Side-chain replacements in a minibinder against a Cryobacterium acyltransferase

A phenylalanine on an exposed strand marked the binding site on this acyltransferase from an unclassified Cryobacterium, amid aliphatic side chains and polar loops. All structures and outcomes here were computed predictions of binding, not measurements.

The target sequence, possibly a single domain, was MGIAVDRDGTLNIGEHVFLNQGVSIAARTTITIGDHTKIADLVTIQDTNYHRVSPDEPVVSAPITIGRNVWLGRLSIISPGVTIGDNAVVAAGSIVTKDVMPNTVVAGTPAKFLRSFTTPPGWVRD

The 65-residue starting binder was MAKLRANFKDPSPNRPEQVEVLKADDDRLRLRVFYADGTTQVKEVPVDLKSGEISRIESDDLRPD

A model of the two together, with the target as the first chain:
Amino acid sequence: MGIAVDRDGTLNIGEHVFLNQGVSIAARTTITIGDHTKIADLVTIQDTNYHRVSPDEPVVSAPITIGRNVWLGRLSIISPGVTIGDNAVVAAGSIVTKDVMPNTVVAGTPAKFLRSFTTPPGWVRD
Amino acid sequence: MAKLRANFKDPSPNRPEQVEVLKADDDRLRLRVFYADGTTQVKEVPVDLKSGEISRIESDDLRPD
């Protein structure tokens, strides 16, 4: 399990966040992870691409915000600039390149909306 | 800068498998570590969550007492 914060990067981790084996978090800008979020095995959360696609393009870096009570499925990848809303579920093996609404399930490479669900106020995934 | 590491092949029966962040400060994390044998321990590990220094938490940092 690795956590990296670059010279100008900030990592804010809430309470009762679960980190499983092989999780990698790399912050060059800002990564925020809300309370009770569960991060399954081999998940990558990286707010920078480190390298440009071509000499004429910039390195893409942009903050990541992960809400409370989120479930990031095994082997998922969270790309720079993504906001994941509260209670959302990212299915195993997904590559998230766009924002995820609260109380939704997304899946795929790239991840797409699958369905919504409801939760009682203050519900914490067990 | 931490890179993805393939530590999934640690054969130790008491290897760390999961951590729960109990508290995160700028310079340390208080963690509950869950081991493969079903036991847990609370550990504090140094980190640097707000500077340019790379913080790493490796399986060896989480070994049971």
């Amino acid at each position: 399990m690795g956590i990296a914060v670059d010279r100008d990067g900030t990592l804010n981790i809430g309470e009762h966040v679960f980190l499983n084996q092989g999780v990698s978090i790399a912050a060059r800008t800002t990564i925020t992870i809300g309370d009770h979020t569960k991060i399954a095995d081999l998940v990558t959360i990286q707010d920078t691409n480190y390298h440009r696609v071509s000499p004429d393009e910039p390195v893409v870096s942009a903050p990541i915000t992960i809400g409370r009570n989120v479930w990031l499925g095994r082997l998922s990848i969270i790309s720079p600039g993504v906001t994941i809303g509260d209670n959302a579920v990212v299915a195993a093996g997904s590559i998230v390149t766009k924002d995820v609404m609260p109380n939704t399930v997304v899946a795929g490479t790239p991840a797409k909306f699958l369905r919504s669900f409801t939760t009682p106020p203050g519900w914490v995934r067990d | 800068m931490a890179k993805l590491r393939a530590n999934f092949k640690d054969p130790s029966p008491n290897r760390p498998e999961q951590v729960e962040v109990l508290k995160a400060d700028d310079d340390r994390l208080r963690l509950r570590v869950f081991y493969a044998d079903g036991t847990t321990q609370v550990k504090e590990v140094p980190v640097d969550l707000k500077s340019g220094e790379i913080s790493r938490i490796e399986s060896d940092d989480l070994r049971p007492d």

Initially, the binder's second strand paired with the target between His16 and Gln21, and binder Gln18, Glu20 and Phe34 gathered around target Phe18. Each round altered the incumbent, the best design so far, and its replacements were kept only if they ranked better.

Round 1 changed glutamate 17 to alanine, leucine 49 to phenylalanine, serine 55 to threonine and leucine 62 to tyrosine. Glu17 and Leu49 had made backbone hydrogen bonds with target Gln21 and Leu11, respectively, and the others only grazed the target. The variant ranked worse. It had no reliable pose from which to read a cause.

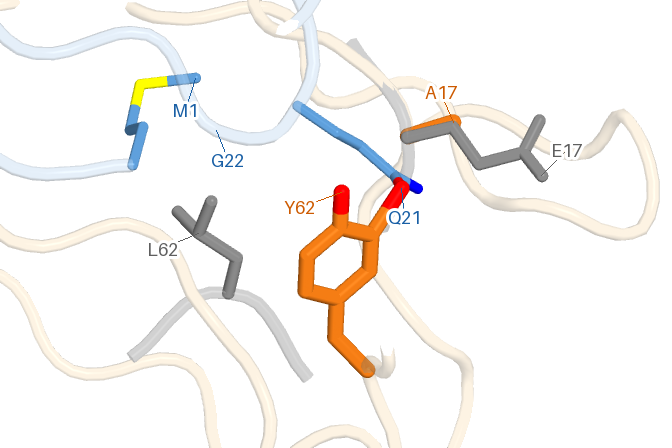
Glutamate 17 to alanine and leucine 62 to tyrosine near target Met1, Gln21 and Gly22, with old side chains gray, new ones orange and the target blue. Each close-up shows one of several predicted models, with close polar atoms joined by dashes; the text follows the consensus of the predictions, so the two can differ.

Round 2 converted glutamine 18 to histidine and glutamate 20 to tryptophan. Both had flanked target Phe18, hydrogen-bonding to target Asn20 and His16, respectively. The modelled interaction weakened. No dependable pose emerged, but rigid rings may have been poor substitutes for flexible polar side chains.

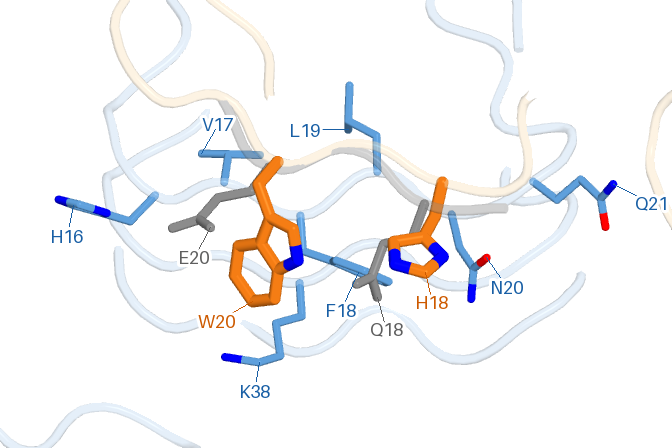
Glutamine 18 to histidine and glutamate 20 to tryptophan beside target His16, Phe18 and Asn20.

In round 3, alanine 6 to leucine accompanied lysine 9 to leucine, at positions without steady target contact. The design ranked better and became the incumbent. In a shifted pose, Leu6 lay against target Leu19 and paired its backbone with target Gly22 and Val23, while Leu9 only brushed target Gln21. Hydrophobic packing by Leu6 probably helped anchor the binder's first strand.

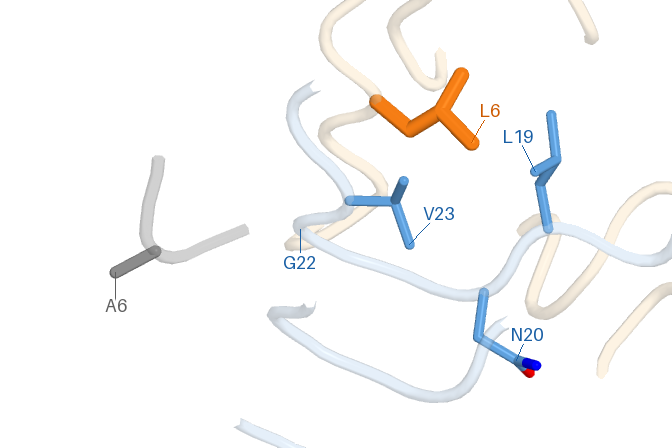
Alanine 6 to leucine near target Leu19, Gly22 and Val23.

Round 4 took valine 21 to isoleucine and phenylalanine 34 to methionine. Val21 had rested on target Ile13, Val17 and Leu19, and Phe34 on target Phe18. This pair ranked worse. The same contacts persisted, leaving the decline unexplained.

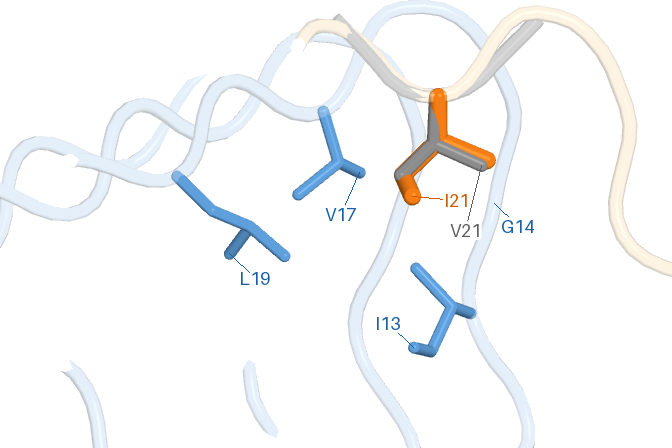
Valine 21 to isoleucine among target Ile13, Val17 and Leu19.

Round 5 paired lysine 3 to isoleucine with serine 51 to glycine. Lys3 had leaned on target Ala26, and Ser51 had skimmed target Asp8 and Gly9. The modelled interaction grew far stronger, and both replacements were kept. Ile3 still met Ala26, and the Gly51 backbone hydrogen-bonded to target Arg7. Binder Met1 gained backbone bonds with target Asp6 and Asp8, and binder Arg5 a hydrogen bond to target Ser24. Isoleucine's preference for strands and glycine's flexibility may together have seated the binder's N-terminus.

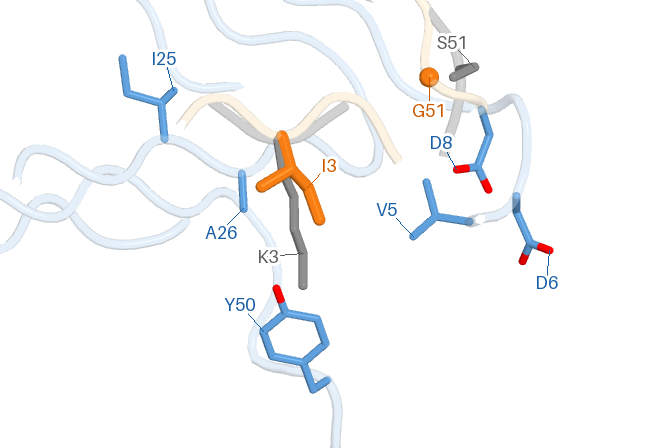
Lysine 3 to isoleucine and serine 51 to glycine with target Asp6, Asp8 and Ala26.

Round 6 combined arginine 5 to lysine, glutamate 17 to lysine, glutamine 18 to glutamate and glutamate 53 to tyrosine. Arg5 had bonded to target Ser24 and Gln18 to target Asn20, which Glu17 grazed, while Glu53 touched target Met1. The result ranked worse. Both hydrogen bonds survived, but Tyr53 found no partner and binder Met1 lost its backbone pairing with target Asp8, suggesting a looser N-terminus.

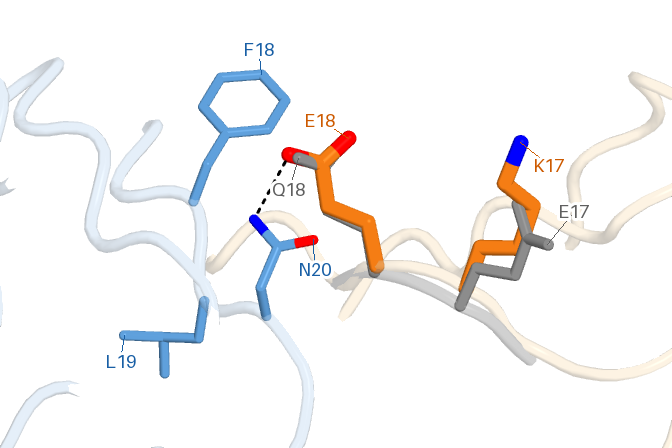
Glutamate 17 to lysine and glutamine 18 to glutamate near target Phe18 and Asn20.

Round 7 changed aspartate 25 to glutamate, at a position with no steady contact, and phenylalanine 34 to histidine, opposite target Phe18. The ranking became far worse. The pose moved, His34 scarcely reached Phe18, and binder Met1 lost its hold on target Asp6, Asp8 and Arg28. A new salt bridge between binder Lys23 and target Glu15 apparently could not compensate.

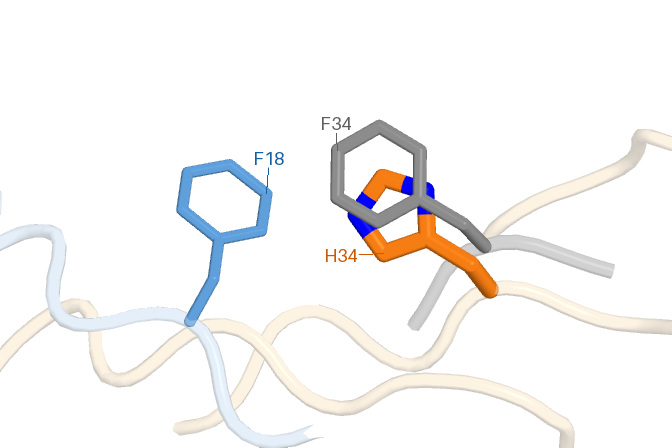
Phenylalanine 34 to histidine beside target Phe18.

Round 8 introduced isoleucine 3 to leucine, phenylalanine 8 to histidine, leucine 9 to glutamine and phenylalanine 34 to isoleucine. Ile3 had contacted target Ala26, Phe8 and (lightly) Leu9 target Gln21, and Phe34 target Phe18. The modelled interaction was far weaker. Ile34 kept its partner, but Leu3 moved to target Ser24, His8 and Gln9 disengaged, and binder Met1 lost its backbone bonds. The first strand had probably slipped.

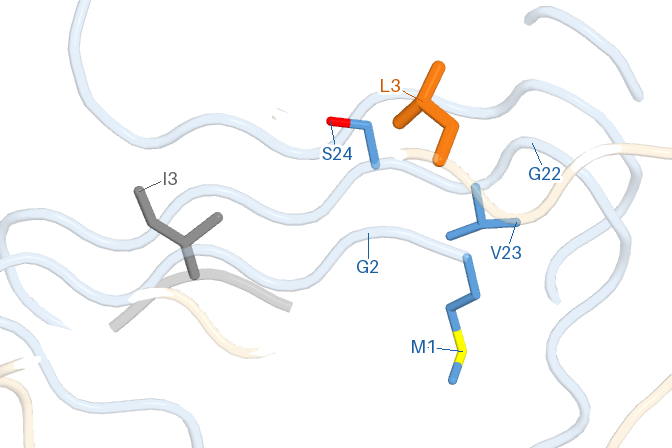
Isoleucine 3 to leucine near target Val23 and Ser24.

Round 9 brought isoleucine 3 to leucine, leucine 6 to proline, phenylalanine 8 to leucine and leucine 22 to phenylalanine. The old residues had met target Ala26, Leu19, Gln21 and (faintly) His16, respectively. The design ranked far worse. Its pose shifted, leaving binder positions 3, 6 and 8 without steady contacts. Proline lacks an amide hydrogen and plausibly interrupted strand pairing.

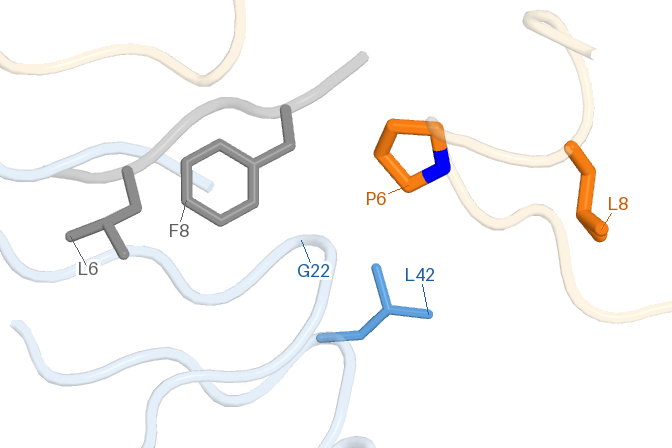
Leucine 6 to proline and phenylalanine 8 to leucine with target Gly22 and Leu42.

Round 10 changed leucine 6 to tryptophan and leucine 22 to asparagine. Leu6 had packed against target Leu19, whereas Leu22 only skirted target Glu15 and His16. The modelled interaction weakened sharply. No pose could be trusted, though the indole may have been too bulky.

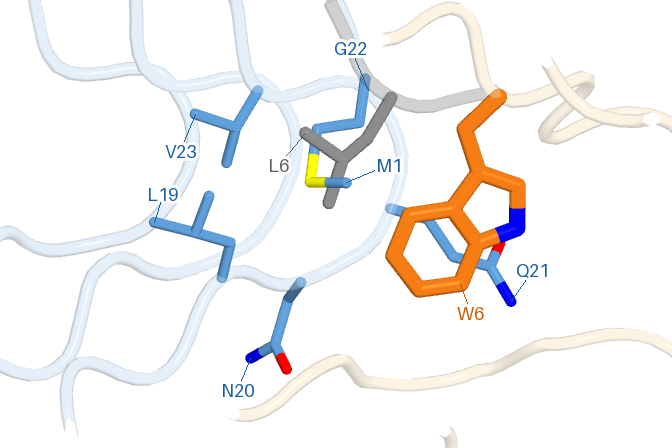
Leucine 6 to tryptophan near target Leu19, Gly22 and Val23.

In round 11, glutamine 18 to arginine joined valine 19 to isoleucine. Gln18 had touched target Phe18 and hydrogen-bonded to target Asn20, and Val19 had paired with target Leu19. The variant ranked far worse. Ile19 preserved its contacts, but Arg18 merely rested on Asn20, and binder Val21 left target Val17. The longer side chains may have disturbed the second strand's fit.

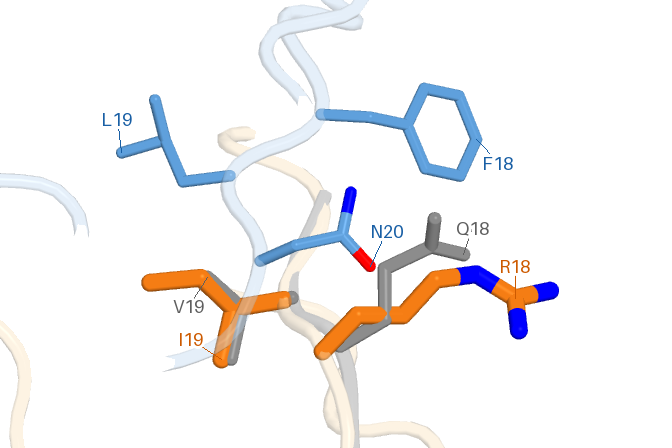
Glutamine 18 to arginine and valine 19 to isoleucine opposite target Phe18, Leu19 and Asn20.

Round 12 comprised leucine 4 to isoleucine, arginine 5 to methionine, leucine 6 to phenylalanine and glycine 52 to arginine. These positions had hydrogen-bonded to target Ile25, Ser24, Gly22 and Val23, and Val5, in that order. The modelled interaction became much weaker. All those bonds vanished and Phe6 moved onto target Gln21, suggesting that the first strand had lost its alignment.

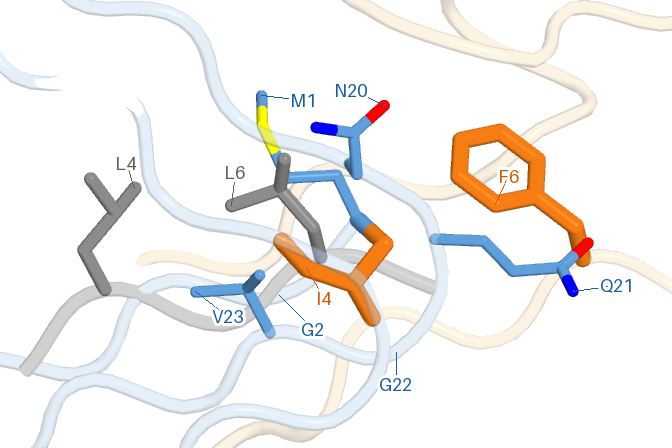
Leucine 4 to isoleucine and leucine 6 to phenylalanine near target Gln21, Gly22 and Val23.

Round 13 took phenylalanine 34 to histidine, serine 59 to alanine, aspartate 60 to alanine and aspartate 65 to asparagine. Only Phe34 had a steady partner, target Phe18. This design ranked better and became the incumbent. His34 stayed against Phe18, and binder Leu6, Asn7 and Phe8 gained contacts with target Val23, Gln21 and Asn20, respectively, although binder Gln18 released Asn20. Reduced negative charge may have helped indirectly. Histidine had also appeared in round 7, so its effect apparently depended on context.

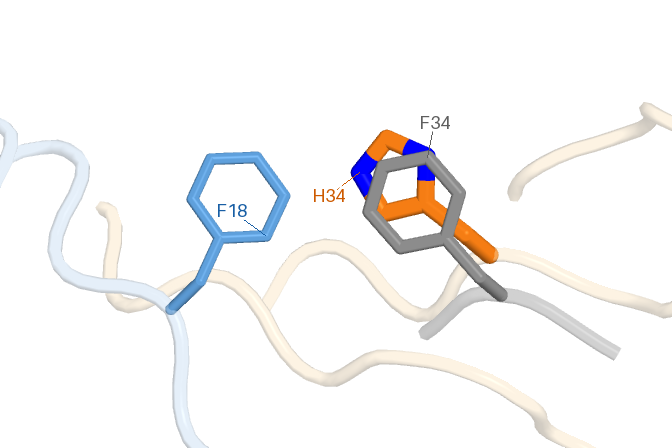
Phenylalanine 34 to histidine with target Phe18.

Round 14 changed asparagine 7 to arginine and valine 21 to phenylalanine. Asn7 had bonded to target Gln21, and Val21 had nestled against target Ile13 and Leu19. The ranking was far worse. No credible pose remained. Together with round 4, this hinted at limited room around binder position 21.

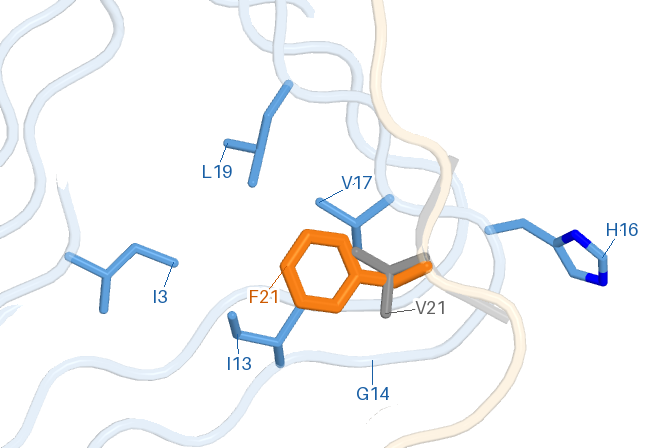
Valine 21 to phenylalanine among target Ile13, Val17 and Leu19.

Round 15 converted histidine 34 to glutamate and lysine 50 to aspartate, at positions touching target Phe18 and Thr10, respectively. The modelled interaction got weaker. Asp50 hydrogen-bonded to Thr10, but Glu34 left Phe18, and the contacts gained in round 13 disappeared. A carboxylate probably suited the aromatic surface poorly.

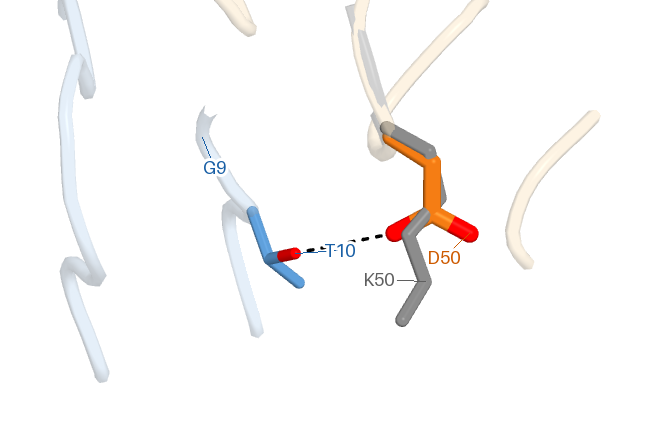
Lysine 50 to aspartate beside target Gly9 and Thr10.

Round 16 combined methionine 1 to leucine, leucine 4 to phenylalanine, glutamate 17 to histidine and valine 19 to proline. Met1 had lain among target Ala26, Ala27, Arg28 and Tyr50. Leu4 had met target Leu11, Glu17 had grazed target Asn20, and Val19 had paired with target Leu19. The design ranked far worse. Phe4 gained packing, but Leu1 lost both alanines and binder His34 left target Phe18. Leucine may have lacked methionine's reach, and proline may have strained the second strand.

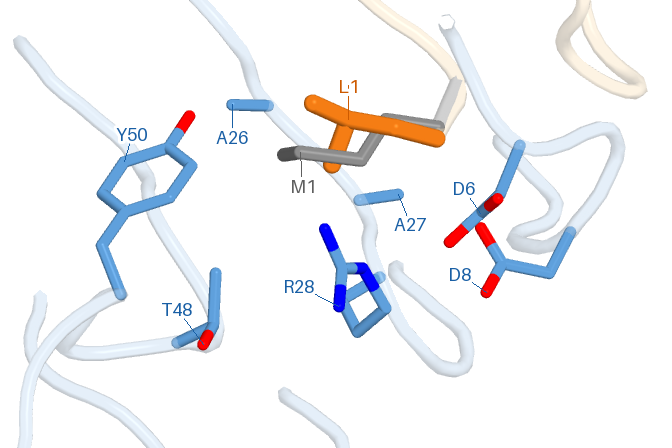
Methionine 1 to leucine near target Ala26, Ala27, Arg28 and Tyr50.

The best design, from round 13, retained the replacements of rounds 3 and 5 and ranked far better than the start, with a confidently predicted interface. Its sequence was MAILRLNFLDPSPNRPEQVEVLKADDDRLRLRVHYADGTTQVKEVPVDLKGGEISRIEAADLRPN

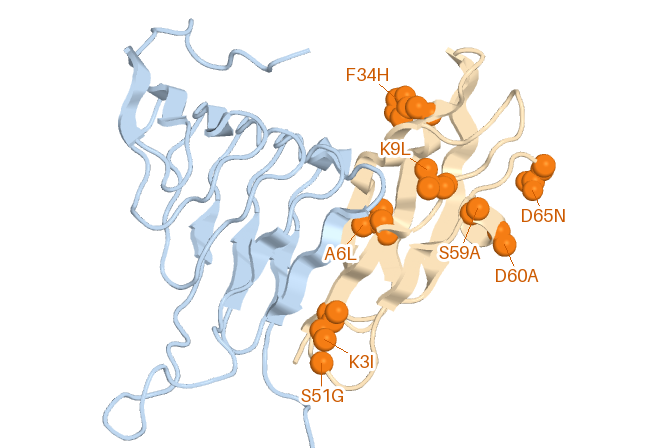
The final complex, with the target pale blue, the binder pale orange and side chains differing from the start as orange spheres.

No replacement was tested alone, so individual preferences remained inferences. The predictions favored a binder whose first strand paired along target Gly22 to Ala27 and whose second paired along target His16 to Leu19. On the binder, they favored a flexible methionine at position 1, aliphatic residues at 3, 4 and 6, a compact valine at 21 and glycine at 51. Hydrogen-bonding side chains suited positions 5, 7 and 20, facing target Ser24, Gln21 and His16, while glutamine at 18 and an aromatic ring at 34 suited target Phe18. They disfavored variants with proline in either strand, bulky rings at 6 or 21, glutamate at 34, or a loosened N-terminus.